# Designing a minibinder against riboflavin synthase

Near the very end of bacterial riboflavin synthase, a loop phenylalanine offers its aromatic ring to the 89-residue minibinder studied here. The rest of the site centers on a largely hydrophobic helix with charged residues nearby. All structures and binding effects described here were predicted by computer, not measured in a laboratory.

Target sequence: MFTGLIEERGTVRKITREHSSILLTIEAQKVLAGINLGESIAVNGACLTVTSSTADTFTVDVMPETLDKTNLGLLAPGSQVNLERSLQVGGRLGGHLVTGHVDATGEILRLNRRGIAVEMWIRLPSHLDRFLVPQGSVAIDGVSLTVAELQPDAFMVSLIPHTRRETTLGSKKIGDVVNIEADLLGKYVFYLVGRIMTPDNQKSITPQFLAEHGFI

Starting binder: DFPRILLKIFSSVGEGRIEIEELLFEAVEIIEGEGSDEDIKELKEIFKKIAKILEKHFDDKKYEKSLKELQMFFGMLVKYLEKKRKKNQ

Residues numbered above 90 belong to the target, and all others to the binder. Binder helices 1 and 2 lay along the target helix running from Leu185 to Ile196, helix 3 reached Phe215, and helix 4 touched both regions. Each design was made from, and compared with, the best binder so far, called the current lead.

Design 1. Tyr80→Glu replaced a helix 4 ring that hydrogen-bonded to Arg195 and packed against it and Ile196. The mutation was predicted to be neutral and was not kept. Glu80 still touched Ile196 but bonded to Asn201 instead, perhaps trading one polar contact for another of similar worth.

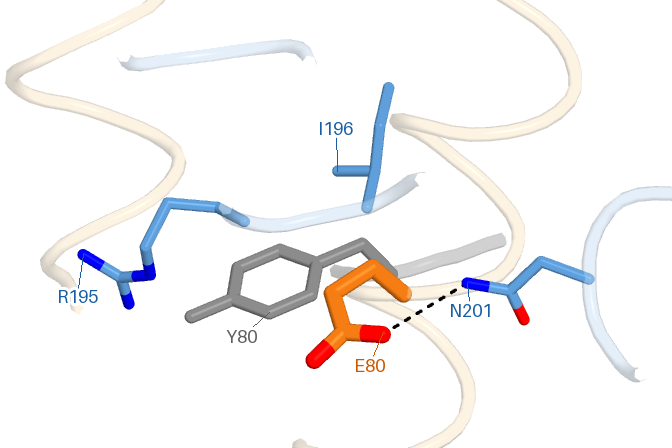
Tyr80→Glu near Arg195, Ile196 and Asn201, with the old side chain gray, the new one orange and target residues blue. Dashes in these pictures mark polar contacts in a single prediction; a bond that most other predictions lack is treated as absent in the text.

Design 2. Ser11→Ala changed a helix 1 residue that grazed the target around Val133, and Met76→Leu changed a helix 4 residue resting on Ile196, Gln202 and Ile205. The pair was predicted to be harmless but no improvement, so the start remained the current lead. Ala11 stayed peripheral, while the similarly hydrophobic Leu76 kept methionine's partners and added Asn201.

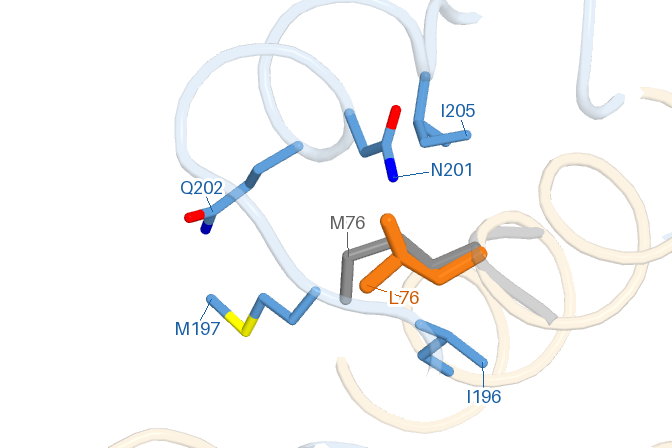
Met76→Leu among Ile196, Asn201, Gln202 and Ile205.

Design 3. Ile18→Met, at a helix 2 position that only brushed Arg92 and Leu93, was combined with Tyr80→Glu, which removed the ring beside Arg195. Complex stability was predicted to be essentially unchanged, and neither was retained. Met18 reached Leu97 and Glu80 touched only Ile196, so a small gain and loss may have canceled.

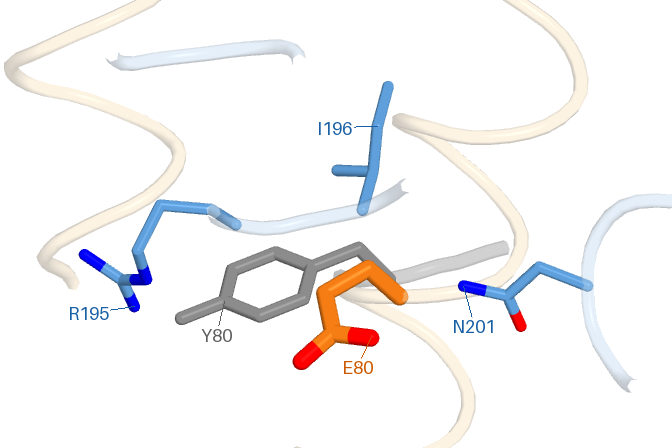
Tyr80→Glu with Arg195, Ile196 and Asn201.

Design 4. Ile20→Val and Glu21→Arg altered neighbors in helix 2. Ile20 had skimmed Leu185, while Glu21 lay on Leu97 and Leu185, close to the like-charged Asp183. Together they were predicted to stabilize the complex, and this became the current lead. Val20 settled against Leu185, and Arg21 added packing on Leu184 and Tyr188 and took over Arg17's salt bridge to Asp183. Turning repulsion into attraction probably helped, though the mutations were not separated here.

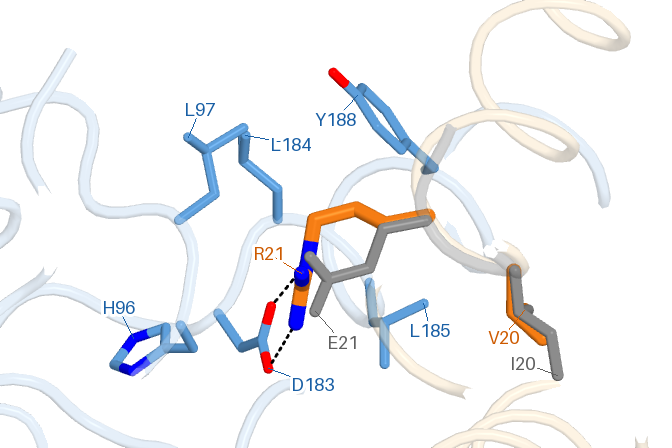
Glu21→Arg and Ile20→Val near Leu97, Asp183, Leu185 and Tyr188.

Design 5. Leu7→Gln changed a helix 1 residue nestled among Phe131, Val133, Leu185 and Gly186. It came with Lys44→Ile in helix 3, where lysine hydrogen-bonded to His213 and leaned on Phe215. The combination was predicted to be severely deleterious and was dropped. Gln7 held only Val133, and Ile44 kept the packing without the hydrogen bond. A polar amide probably suited the greasy patch poorly, but either mutation could have contributed.

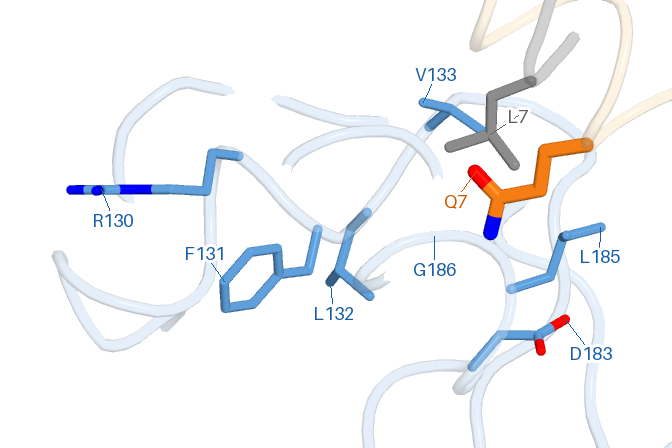
Leu7→Gln beside Phe131, Val133, Leu185 and Gly186.

Design 6. Phe25→Leu shrank a helix 2 side chain that rested on Tyr188. This was predicted to be neutral, leaving the current lead in place. Leu25 still met Tyr188, suggesting that the contact did not require an aromatic ring.

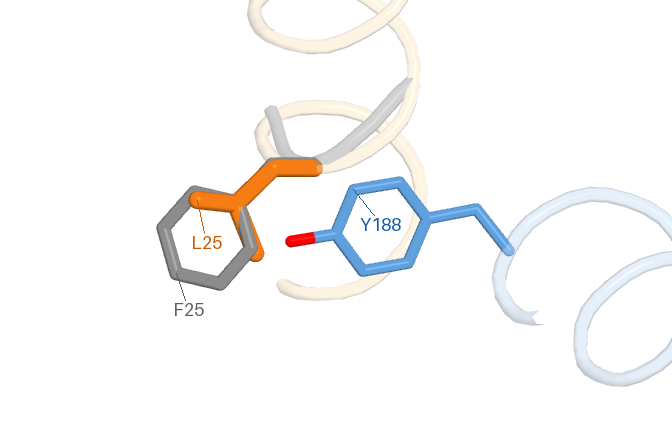
Phe25→Leu against Tyr188.

Design 7. Ile18→Met was tried alone, in a binder where Ile18 now packed against Leu93. It was predicted to be beneficial and was carried into the current lead. Met18 made only glancing contact with Leu93, His96 and Leu97, which does not explain the gain. Design 3 had differed at positions 20, 21 and 80, so context may have mattered.

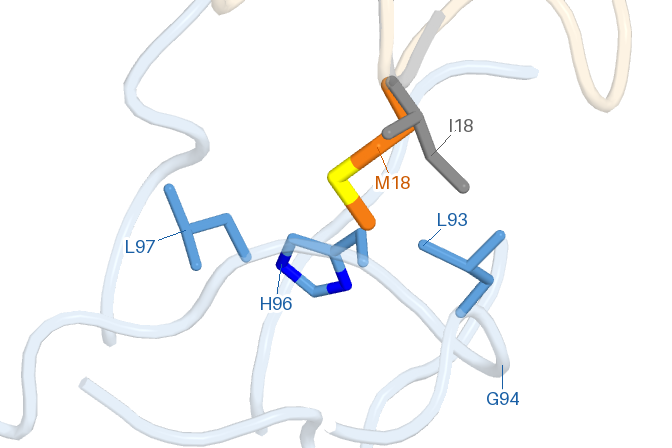
Ile18→Met near Leu93, His96 and Leu97.

Design 8. Lys79→Ala trimmed a helix 4 side chain lying across Asn201, Ile205 and Phe209, while Tyr80→Glu again removed the ring bonded to Arg195. The two were predicted to be harmless, without earning a place in the current lead. Both new residues touched Asn201, and Glu80 kept Ile196. Glu32 lost its salt bridge to Arg195, but Ile31 gained a backbone hydrogen bond there, possibly compensating.

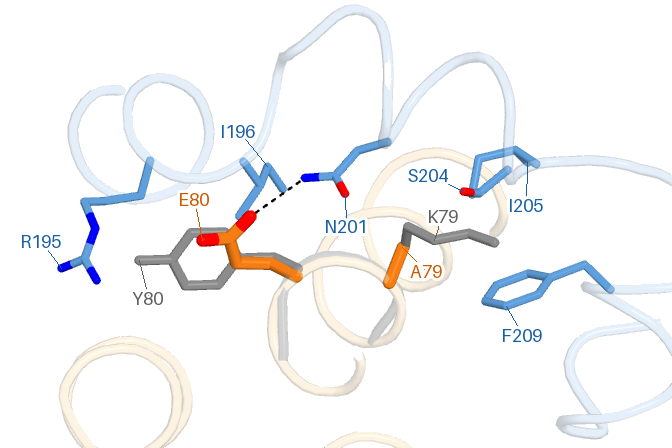
Lys79→Ala and Tyr80→Glu near Arg195, Asn201, Ile205 and Phe209.

Design 9. Arg4→His replaced a helix 1 residue that packed on Phe190 and hydrogen-bonded to the backbone of Asp129, Arg130 and Leu132. The mutation was predicted to destabilize the complex and was rejected. His4 kept Phe190 but bonded only to Arg130. Histidine probably lacked the reach and the spread of donors that let arginine engage several backbone carbonyls.

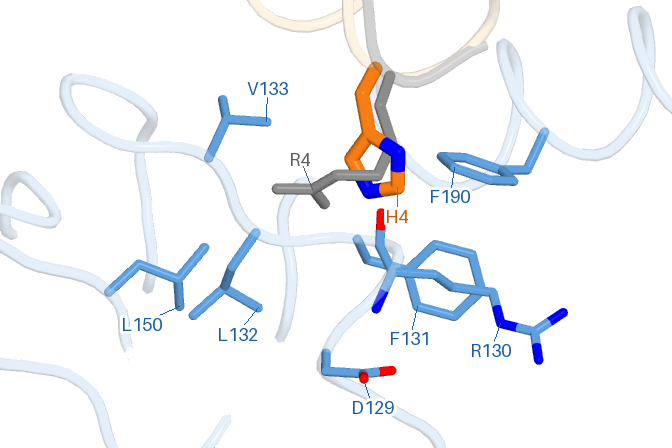
Arg4→His beside Asp129, Arg130, Leu132 and Phe190.

Design 10. Leu7→Gln returned at the Phe131 and Val133 patch, now with Ile31→Tyr in helix 2, where isoleucine touched Leu192. The pair was predicted to be very harmful and was discarded. The binder could not be placed reliably, so its new contacts were unknown. Two large losses sharing Gln7 cast suspicion on it, although it was never tested alone.

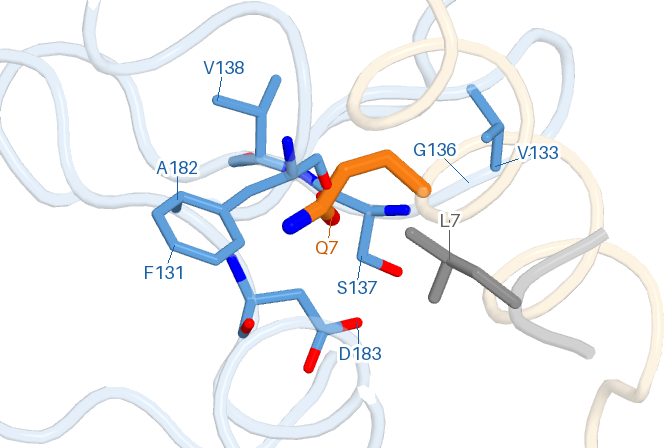
Leu7→Gln, overlaid on the earlier design's pose, near Phe131, Val133 and Asp183.

Design 11. Arg21→Gln removed the charge paired with Asp183, at a position that also touched Leu185. This was predicted to be deleterious, and arginine stayed. Gln21 packed on Leu184, Leu185 and Tyr188, and Arg17 recovered its salt bridge, but Arg4 lost backbone bonds. Extra packing apparently could not replace a positive charge at position 21.

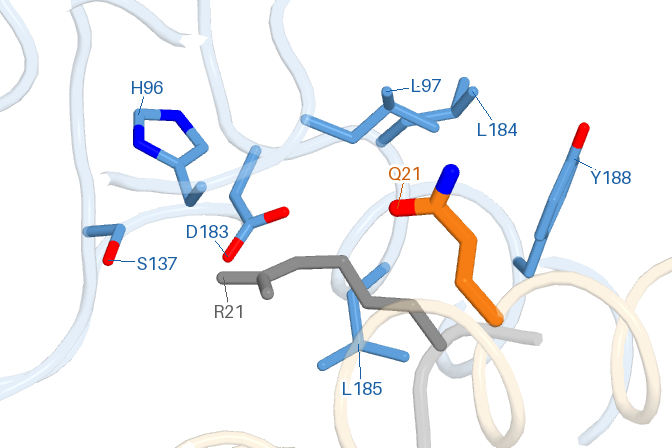
Arg21→Gln near Asp183, Leu184, Leu185 and Tyr188.

Design 12. Val28→Leu enlarged a helix 2 residue seated against Tyr191 and Leu192. The complex was predicted to be destabilized, so valine was retained. Leu28 kept Tyr191 but exchanged Leu192 for Tyr188, and neighboring Ala27 also lost Leu192. The longer side chain may have pried the helices apart.

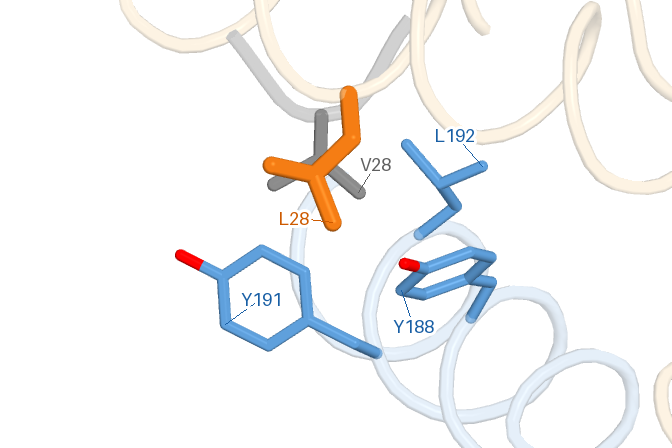
Val28→Leu among Tyr188, Tyr191 and Leu192.

Design 13. Arg21→Gln and Tyr80→Glu together replaced partners of Asp183 and Arg195, respectively. They were predicted to be harmful and were set aside. Gln21 touched just Leu185, and Glu80 just Ile196. Given their separate results, glutamine was the likelier cause.

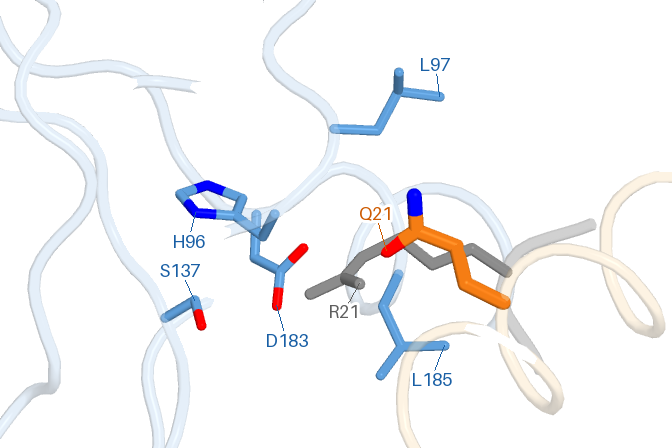
Arg21→Gln with Leu97, Asp183 and Leu185.

Design 14. Arg21→Asn shortened and neutralized the partner of Asp183, while Phe74→Lys replaced a helix 4 ring packed against Phe215. This design was predicted to destabilize the complex greatly and was not adopted. Asn21 bonded to the Leu185 backbone, and Lys74 found no lasting target contact. Losing the salt bridge and the aromatic packing may both have counted.

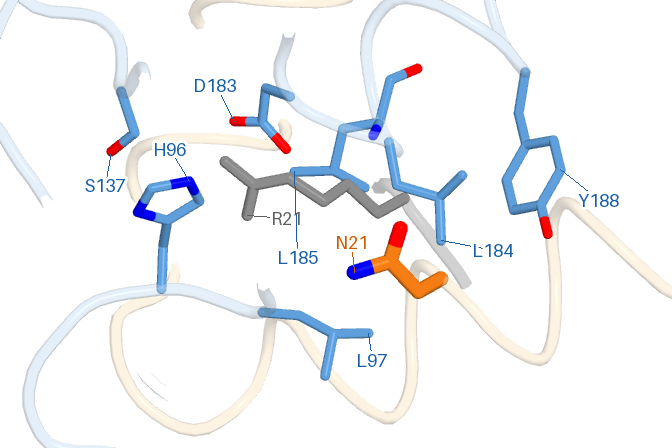
Arg21→Asn near Asp183, Leu185 and Tyr188.

Design 15. Phe47→Asp changed a helix 3 ring that also lay against Phe215. It was predicted to be deleterious, and the current lead stood. Asp47 had no persistent partner, and Lys44 lost its bond to His213. A short, charged side chain was probably a poor cover for the target's ring.

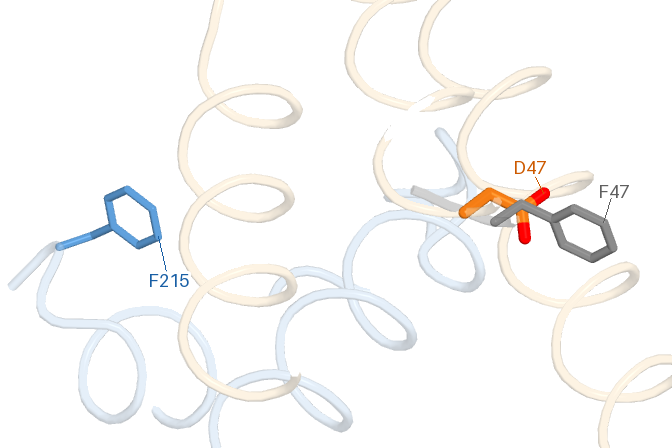
Phe47→Asp beside Phe215.

Design 16. Arg17→Tyr replaced the helix 2 residue hydrogen-bonded to Ser137, and Lys79→Ser shortened the one spanning Asn201, Ile205 and Phe209. The pair was predicted to be harmful and was left behind. Tyr17 bonded to Asp183 and Ser79 to Asn201, but Arg4 lost backbone bonds. Since position 79 had tolerated alanine in design 8, Tyr17 was the more plausible, though unproven, cause.

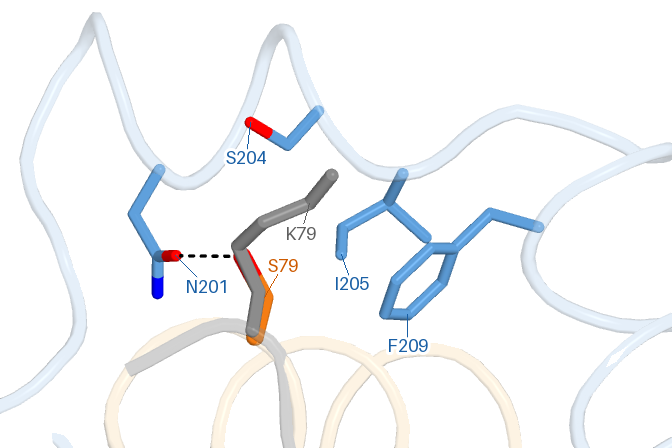
Lys79→Ser near Asn201, Ile205 and Phe209.

Design 17. Phe74→Tyr added a hydroxyl to the ring touching Phe215, and Gly75→Asp put a charge where glycine had faintly contacted Ile205, Phe209, Leu210 and Phe215. These mutations were predicted to destabilize the complex and were not kept. The binder shifted, and neither new residue held on to the target. Added bulk and polarity may have fitted badly against this hydrophobic surface.

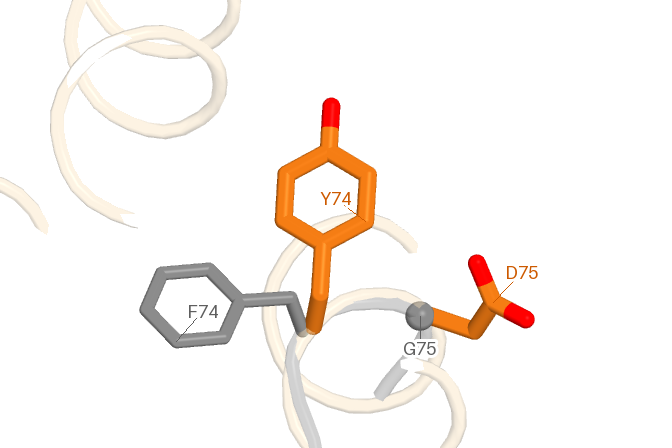
Gly75→Asp and Phe74→Tyr, with the old binder overlaid on the new pose and no target residue close enough to draw.

The best binder was design 7, which carried Ile18→Met, Ile20→Val and Glu21→Arg. It was predicted to form a more stable complex than the start, with a confidently modeled interface.

Final binder: DFPRILLKIFSSVGEGRMEVRELLFEAVEIIEGEGSDEDIKELKEIFKKIAKILEKHFDDKKYEKSLKELQMFFGMLVKYLEKKRKKNQ

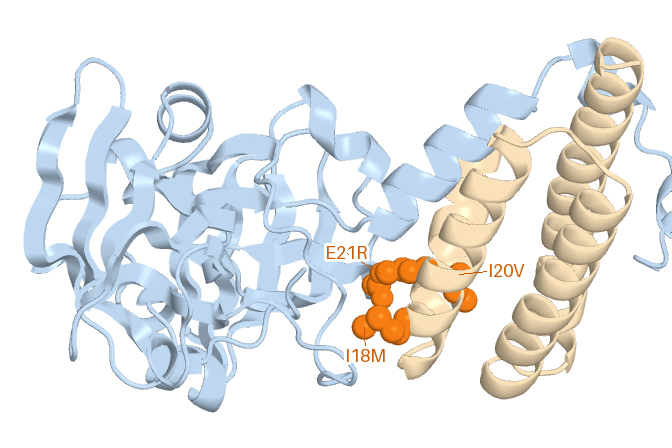
The final complex, with the target pale blue, the binder pale orange and side chains that differ from the start as orange spheres.

For this target, the predictions favored two arginines in the binder: one at position 21 facing Asp183, and one at position 4 reaching the backbone around Arg130. They also favored a compact valine at 28 against Tyr191 and Leu192, phenylalanine at 47 against Phe215, and methionine at 18 alongside Val20 and Arg21. Evidence from paired mutations supported keeping Leu7, Arg17, Phe74 and Gly75, with less certainty about each. Positions 11, 25, 76, 79 and 80 tolerated the substitutions in the neutral designs. The predictions argued against removing the positive charge opposite Asp183, adding bulk at 28, or placing polar groups on the hydrophobic patches around Phe131 and Phe215.